# Flavodoxin and a nanobody: what does each mutation do at the interface?

Target, a flavodoxin from Actinomycetota: MTAVSALEVTSADVLGAAGYLLATPANLGYMSGALKHAFDTTYNDALNATRGRPYGVLVHGESDTEGALLGIRKIVAGLAWRAVAEPVSVIGSVEGRLDDCRELGAVVAASTLGY

Starting nanobody, the first parent, numbered sequentially along its chain: QVQLVESGGGPVEAGGSLRLSCAASGRDISTFLMAWFRQAPGKEREFLSVLSMRLGLASIADSVKGRFTMSRDPAKITVYLQMNGLKPEDTAVYYCAAWTGDDPRGLGRVGAFTDWGQGTQVTVSS

This is the structural model for those sequences.
Amino acid sequence: MTAVSALEVTSADVLGAAGYLLATPANLGYMSGALKHAFDTTYNDALNATRGRPYGVLVHGESDTEGALLGIRKIVAGLAWRAVAEPVSVIGSVEGRLDDCRELGAVVAASTLGY
Amino acid sequence: QVQLVESGGGPVEAGGSLRLSCAASGRDISTFLMAWFRQAPGKEREFLSVLSMRLGLASIADSVKGRFTMSRDPAKITVYLQMNGLKPEDTAVYYCAAWTGDDPRGLGRVGAFTDWGQGTQVTVSS
């Protein structure tokens, strides 16, 4: 399992991974600009090369997350990625958020056995 | 080591339902994944589902999505596999497995799960 800043992720990173954990705050009712940039710069290379791969979503915040989730869902539908579970909303300490990310990432990793 | 005990298997008619249980005990069970696999005669073990005990989230393999669900008892270390709409093709030994390590790097492989139950037989008659 490899963590990469959304501003630093490459098409090689996306093509080389068996599954994905997408973590974002819900900024101004939308996903982070860094995550959107990662999609914009890797989408065409990933299209048709990553179909069926599992992903999980972790959104940081309790409210106003619907726009971020909808935006992610539309993009991953075009890529044909498979959601492993409902998105996880997290709040609280940095340590607690990191533990939730690790556990959801572990679920994504195990889920690759199912495709 | 985590000790796992499956129960709830048995014969069932096609279209029927069963609920399998897996009780976990042992040391160091604070953060881990529990999973269900099955193995039909002459076939390799097939991943069915995984659940994070911390998050309470389950992921289900596409081959059984819509028919099988995985859940947990929050008060104890027990997970369930609810199987609906059973078909003769579901006939297999069903295994519970656990991953209790710190290092998720191997989790894309069956060998990452080092703790296994004895299995429980499910036989679906046509």
């Amino acid at each position: 399992m490899t963590a990469v800043s959304a501003l630093e992720v490459t098409s090689a990173d996306v093509l080389g991974a068996a599954g994905y954990l997408l973590a974002t705050p819900a900024n101004l009712g939308y996903m982070s600009g860094a995550l959107k940039h990662a999609f914009d710069t890797t989408y065409n290379d990933a299209l048709n090369a990553t179909r069926g791969r599992p992903y999980g979503v972790l959104v940081h915040g309790e409210s106003d997350t619907e726009g971020a989730l909808l935006g992610i869902r539309k993009i991953v539908a075009g890529l044909a990625w498979r959601a492993v579970a409902e998105p996880v909303s997290v709040i609280g300490s940095v340590e607690g958020r990191l533990d939730d990310c690790r556990e959801l990432g572990a679920v994504v990793a195990a889920s690759t056995l199912g495709y | 080591q985590v000790q796992l005990v499956e129960s709830g298997g048995g014969p069932v008619e096609a279209g029927g339902s069963l609920r399998l249980s897996c009780a976990a005990s042992g040391r160091d069970i604070s953060t881990f994944l529990m999973a269900w696999f099955r193995q039909a005669p002459g076939k390799e073990r097939e991943f069915l589902s995984v659940l994070s005990m911390r998050l309470g989230l389950a992921s289900i393999a596409d081959s059984v999505k819509g028919r099988f669900t995985m859940s947990r008892d929050p008060a104890k270390i027990t997970v369930y596999l609810q199987m609906n709409g059973l078909k003769p093709e579901d006939t297999a030994v069903y295994y519970c497995a656990a991953w209790t390590g710190d290092d998720p790097r191997g989790l894309g492989r069956v060998g990452a799960f080092t703790d296994w139950g004895q299995g429980t037989q499910v036989t679906v008659s046509s």

Every structure and every binding outcome described here is computed; none has been measured in a laboratory.

## Isoleucine in place of Leu33

What happens when the binder's Leu33, in CDR1, becomes isoleucine? In the parent, this leucine rests against the target's Ala106 and Val107.

Result: The calculation sees no clear change, and the parent stays. Ile33 keeps Ala106 but loses Val107, which the binder's Val50 now touches instead. Both side chains are aliphatic and equal in size, which probably explains the tie.

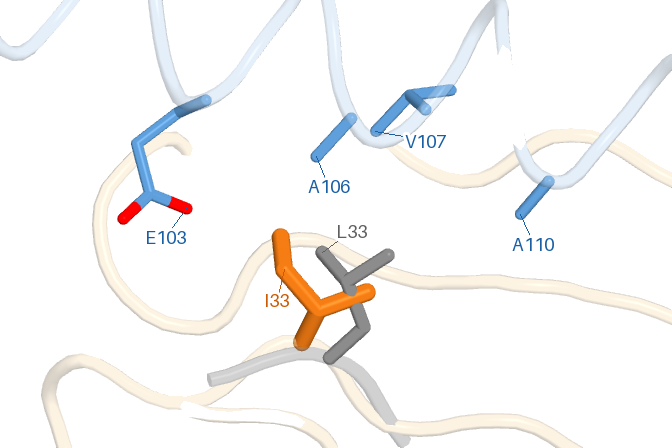
Isoleucine in place of Leu33 (old side chain gray, new one orange, target residues blue), with the target's Glu103, Ala106, Val107 and Ala110. In every panel, a dashed line is a polar contact in that particular model; only those that persist from model to model count as bonds in the text.

## Arginine in place of Phe32 and histidine in place of Val50

Can two positions take polar side chains together? The binder's Phe32, in CDR1, makes only slight contact with the target's Glu103, while its Val50, in CDR2, sits against the target's Ala110.

Result: This variant is a far poorer predicted binder, so the parent is kept. The model finds no reliable placement, leaving no new contacts to read. Histidine's polarity may suit the nonpolar surroundings of Ala110 badly, but the two mutations cannot be separated.

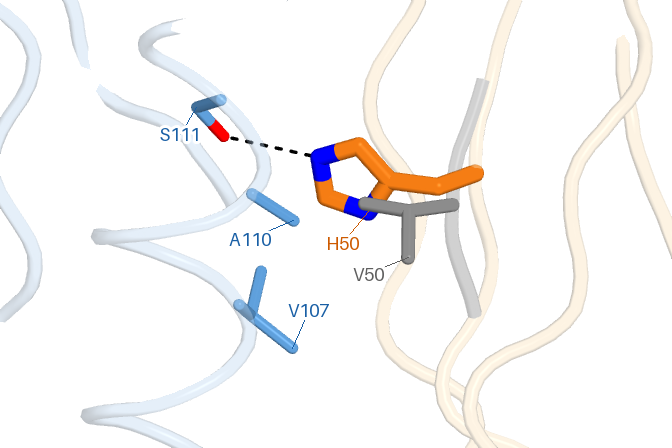
Histidine in place of Val50, with the target's Val107, Ala110 and Ser111.

## Glutamate in place of Leu57

Does an acidic side chain fit at CDR2 position 57? The parent's Leu57 packs against the target's Ala85 and Val88.

Result: In the prediction, the variant finishes level with the parent, which is retained. Glu57 still touches Ala85 but gives up Val88 and lies near the target's Glu86, a like charge. Elsewhere, the binder's Phe32 gains a backbone hydrogen bond to the target's Glu103, and its Ser59 bonds to the target's Arg82. These gains may offset the losses.

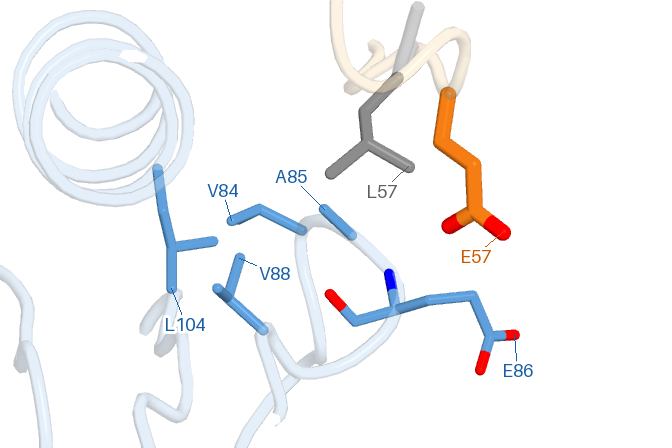
Glutamate in place of Leu57, with the target's Val84, Ala85, Glu86, Val88 and Leu104.

## Phenylalanine in place of Leu33

Is there room for an aromatic ring at position 33? Leu33 still lies against the target's Ala106 and Val107 in the parent.

Result: The variant is strongly disfavored by the calculation, and the parent remains. No dependable pose emerges, so its contacts cannot be described. Since isoleucine is tolerated here, the larger size of phenylalanine is a plausible cause.

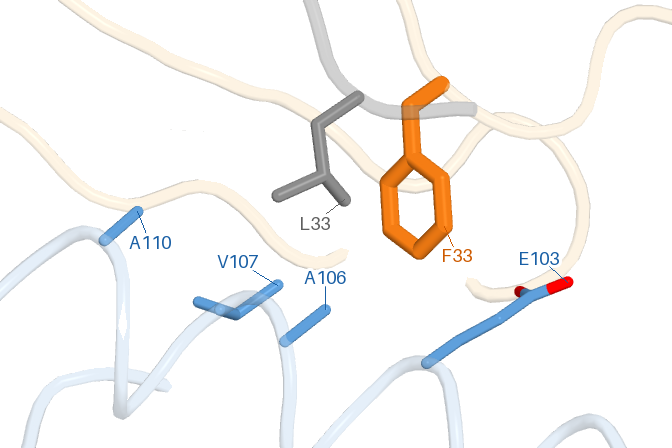
Phenylalanine in place of Leu33, with the target's Glu103, Ala106, Val107 and Ala110.

## Proline in place of Gly108

What does proline do in the CDR3 loop? The binder's Gly108 has only faint contact with the target's Ala109, Thr112 and Leu113.

Result: The modelled interface deteriorates, and the parent is unchanged. Pro108 itself gains packing on the target's Ala106, Ala109 and Ala110, yet the binder's Leu33 loses Val107, Leu55 loses Leu104 and Pro104 loses Met1. Proline is more rigid than glycine, so the loop may adapt less well.

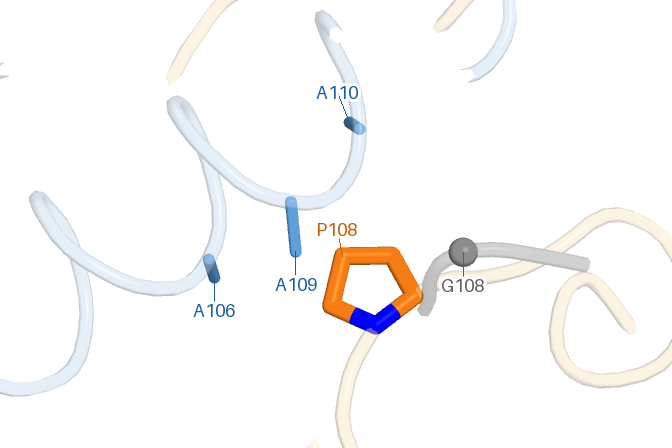
Proline in place of Gly108, the old binder laid onto the new pose, with the target's Ala106, Ala109 and Ala110.

## Isoleucine in place of Leu57

Does the shape of an aliphatic side chain matter at position 57? Leu57 is again the parent residue, touching the target's Ala85 and Val88.

Result: Nothing separates the two in the prediction, and the parent carries on. Ile57 keeps both contacts, as might be expected from a nonpolar side chain of the same size.

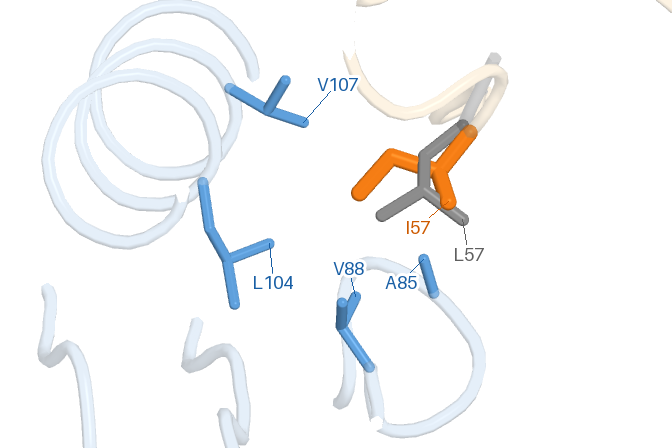
Isoleucine in place of Leu57, with the target's Ala85, Val88, Leu104 and Val107.

## Leucine in place of Pro104

Would a more flexible nonpolar residue serve better at CDR3 position 104? The binder's Pro104 packs on the target's Met1.

Result: The variant is computed to be neither favorable nor unfavorable, so the parent stands. Leu104 holds Met1 and adds the target's Ala106, but the binder's Leu33 loses Val107. One nonpolar contact may simply be traded for another.

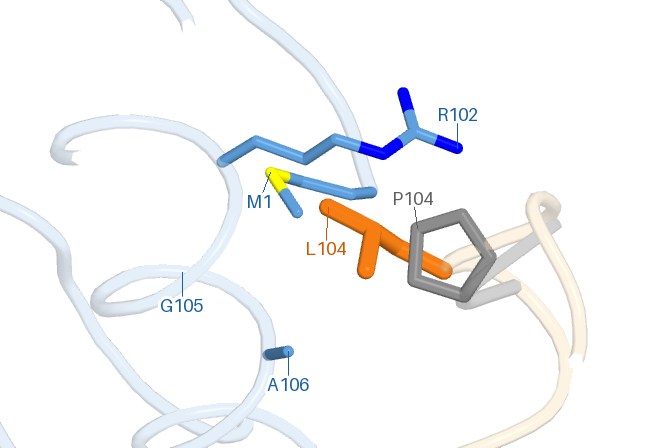
Leucine in place of Pro104, with the target's Met1, Arg102, Gly105 and Ala106.

## Lysine in place of Arg109

Does it matter which positively charged residue occupies CDR3 position 109? The binder's Arg109 only grazes the target's Leu113.

Result: The variant comes out even with the parent, which is kept. Lys109 grazes Leu113 in the same way. With the charge preserved and so little contact at stake, a small effect is unsurprising.

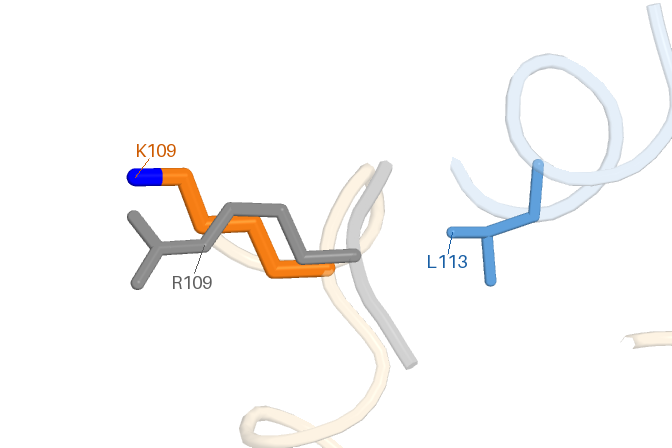
Lysine in place of Arg109, with the target's Leu113.

## Glycine in place of Ser52 and glutamate in place of Leu57

What if glutamate at position 57 is paired with a change at CDR2 position 52? In the parent, Ser52 hydrogen-bonds to the target's Glu103, and Leu57 packs on Ala85 and Val88.

Result: The variant is a better predicted binder and becomes the new parent. Gly52 has little contact of its own, and Glu57 keeps only Ala85. However, the backbones of the binder's Met53, Arg54 and Leu55 all now hydrogen-bond to Glu103. Glycine's small size and flexibility may help the loop settle there. Glutamate alone made no clear difference, but glycine alone is untested, so the gain belongs to the pair.

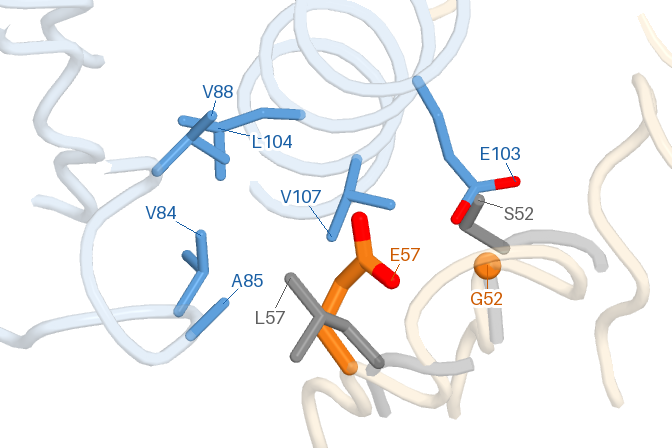
Glycine in place of Ser52 and glutamate in place of Leu57, with the target's Val84, Ala85, Val88, Glu103, Leu104 and Val107.

## Tyrosine in place of Asp102

Can an aromatic side chain make more of CDR3 position 102? The binder's Asp102 has slight contact with the target's Arg102.

Result: The calculation places the variant alongside the parent, which does not change. Tyr102 hydrogen-bonds to and packs on the target's Arg102, but the swap also removes a negative charge near that positive residue. The two effects may cancel.

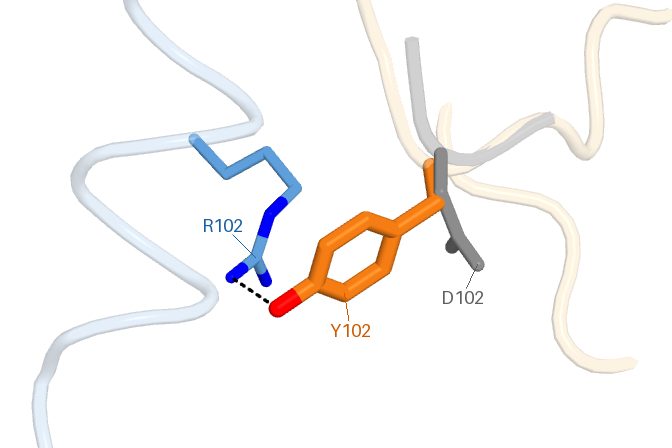
Tyrosine in place of the binder's Asp102, with the target's Arg102.

## Isoleucine in place of Leu55

Is leucine special at CDR2 position 55? In the parent, it packs on the target's Val88 and Asp100, and its backbone hydrogen-bonds to Glu103.

Result: No clear difference is predicted, and the parent persists. Ile55 keeps the backbone bond and packs on the target's Glu103 and Leu104 instead. The two side chains are alike in size and polarity, so this exchange is probably mild.

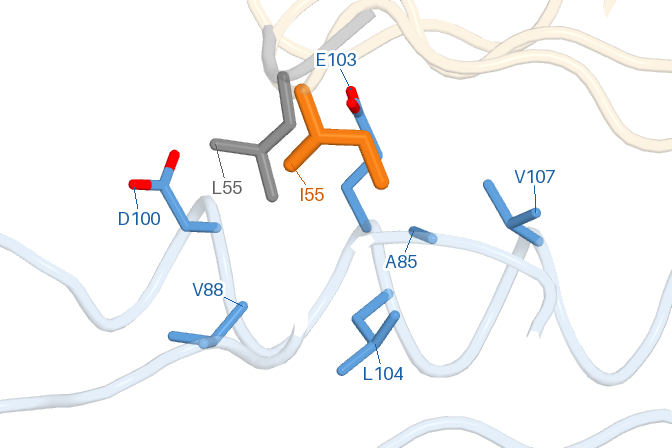
Isoleucine in place of Leu55, with the target's Ala85, Val88, Asp100, Glu103, Leu104 and Val107.

## Tyrosine in place of Gly52 and lysine in place of Glu57

How does CDR2 respond when position 52 gains a large ring and position 57 reverses its charge? The parent's Gly52 lies close to the target's Glu103 and Val107 with little contact, while Glu57 packs on Ala85.

Result: The variant falls far behind in the prediction, leaving the parent in place. It has no trustworthy pose, and so no contacts that could explain the loss. Tyrosine's bulk is one possible cause, but lysine came with it and neither can be blamed alone.

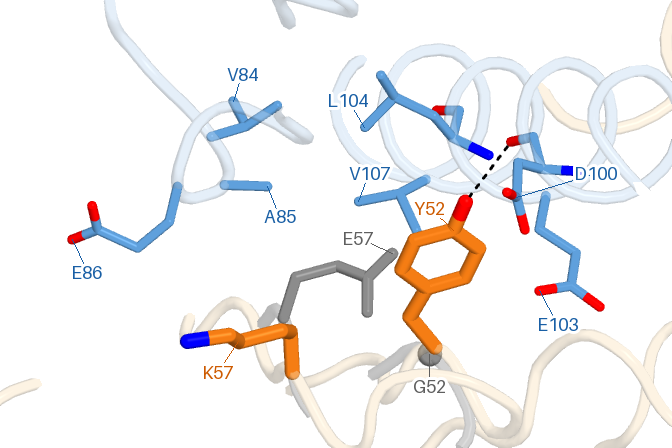
Tyrosine in place of Gly52 and lysine in place of Glu57, with the target's Val84, Ala85, Glu86, Asp100, Glu103, Leu104 and Val107.

## Tyrosine in place of Pro104

Does position 104 benefit from an aromatic ring? In this parent, Pro104 packs on the target's Ala106.

Result: The predicted outcome is a tie, and the parent is retained. Tyr104 touches Ala106 too, while the binder's Leu107 loses Ala110. The larger side chain brings no additional contact of its own, which may be why nothing is gained.

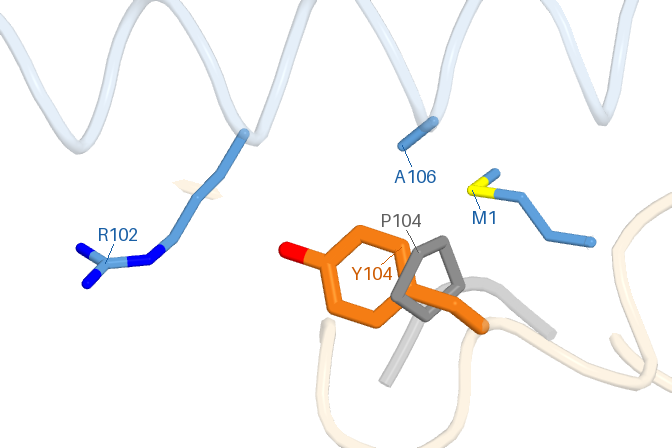
Tyrosine in place of Pro104, with the target's Met1, Arg102 and Ala106.

## Asparagine in place of Ser59

What does a longer polar side chain do at CDR2 position 59? The parent's Ser59 hydrogen-bonds to the target's Arg82 and Ser111.

Result: The variant is favored by the calculation and becomes the parent. Asn59 gives up both bonds, but its side chain hydrogen-bonds to the backbone of the target's Val84 and packs on that residue. The binder's Glu57 also bonds to the backbone of Glu86. Asparagine's greater length may allow it to combine packing with polar contact.

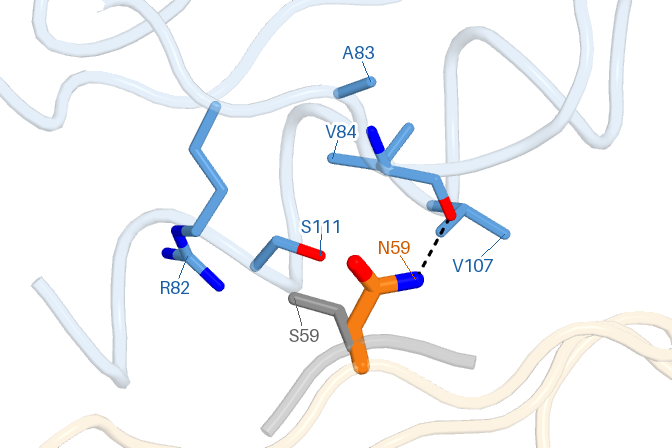
Asparagine in place of Ser59, with the target's Arg82, Ala83, Val84, Val107 and Ser111.

## Phenylalanine in place of Val50

Can CDR2 position 50 hold a large aromatic residue? Val50 packs on the target's Ala110.

Result: The modelled interface improves, and this variant is the new parent. The pose shifts: Phe50 leaves Ala110 for the target's Val107 and Tyr115, the binder's Phe32 reaches Asp99 and Glu103, and its Phe37 moves from Leu113 to Tyr115. A larger aromatic surface probably suits Val107 and Tyr115, although the shift makes the gain hard to assign to one contact.

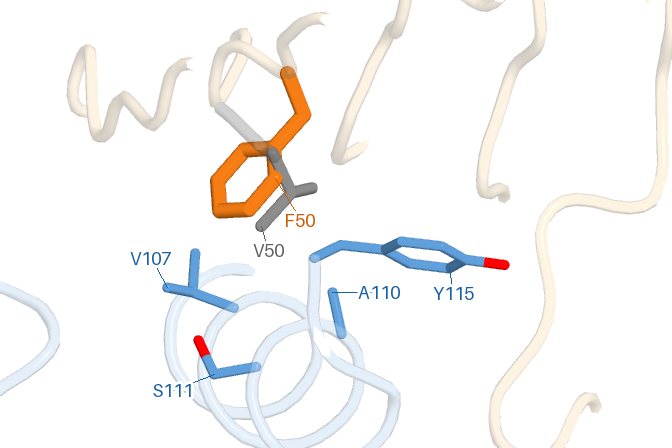
Phenylalanine in place of Val50, with the target's Val107, Ala110, Ser111 and Tyr115.

## Lysine in place of Arg54

Is a positive charge sufficient at CDR2 position 54? Arg54 packs on the target's Asp99 and Glu103, forms a salt bridge with Asp100, and hydrogen-bonds to Glu103 through its backbone.

Result: The variant is a poorer predicted binder, so the parent holds. Lys54 keeps Asp99 and the backbone bond but loses the salt bridge and its packing on Glu103. Charge alone does not seem to replace arginine's larger side chain.

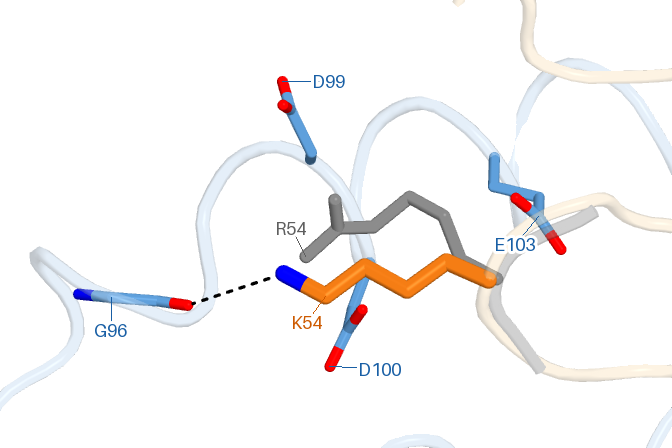
Lysine in place of Arg54, with the target's Gly96, Asp99, Asp100 and Glu103.

## Tyrosine in place of Arg54 and methionine in place of Phe113

What if position 54 loses its charge while CDR3 position 113 loses its ring? Arg54 has the acidic contacts just described, and the binder's Phe113 packs on the target's Tyr115.

Result: The variant is computed to be highly unfavorable, and the parent is unchanged. The pose shifts. Tyr54 retains Glu103 but not Asp99 or the salt bridge with Asp100, and Met113 has no steady contact with the target. Losing the positive charge beside acidic residues may contribute, but the mutations are not isolated.

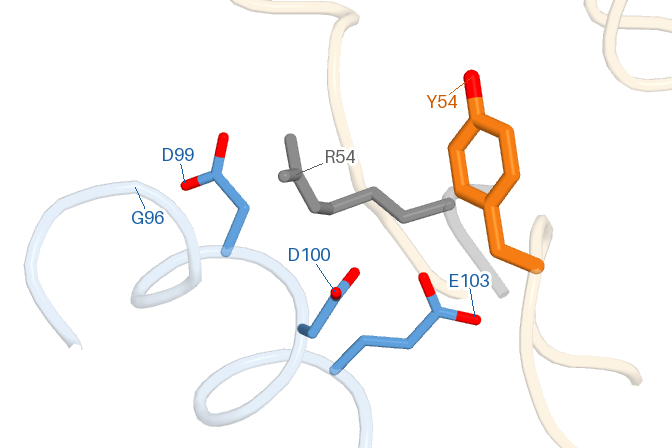
Tyrosine in place of Arg54, with the target's Gly96, Asp99, Asp100 and Glu103.

## The best design

The overall best is the parent carrying Phe50, Gly52, Glu57 and Asn59, which is predicted to bind far better than the starting nanobody: QVQLVESGGGPVEAGGSLRLSCAASGRDISTFLMAWFRQAPGKEREFLSFLGMRLGEANIADSVKGRFTMSRDPAKITVYLQMNGLKPEDTAVYYCAAWTGDDPRGLGRVGAFTDWGQGTQVTVSS

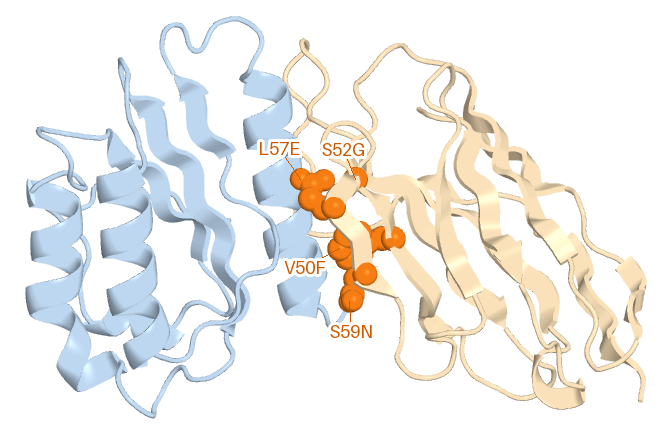
The whole final complex, target pale blue and binder pale orange, with the side chains that differ from the start as orange spheres.

## What does this target want from a binder?

The predictions favor a CDR2 that answers both the acidic and the nonpolar parts of the target. Position 54 wants arginine, facing Asp99, Asp100 and Glu103; lysine is predicted to be worse. Position 50 favors phenylalanine against Val107 and Tyr115, at least in the later parent. Position 59 favors asparagine over serine. Glycine at 52 works with glutamate at 57, but their separate shares are unresolved, and glutamate alone is neutral.

In CDR1, position 33 needs a leucine or isoleucine near Ala106; phenylalanine is best avoided. In CDR3, proline at 108 is also disfavored. Positions 55, 102, 104 and 109 tolerate the changes tried. Doubt remains over arginine at 32 with histidine at 50, tyrosine at 52 with lysine at 57, and methionine at 113 with tyrosine at 54: each pair is predicted to do badly, but the calculations do not show which member is responsible.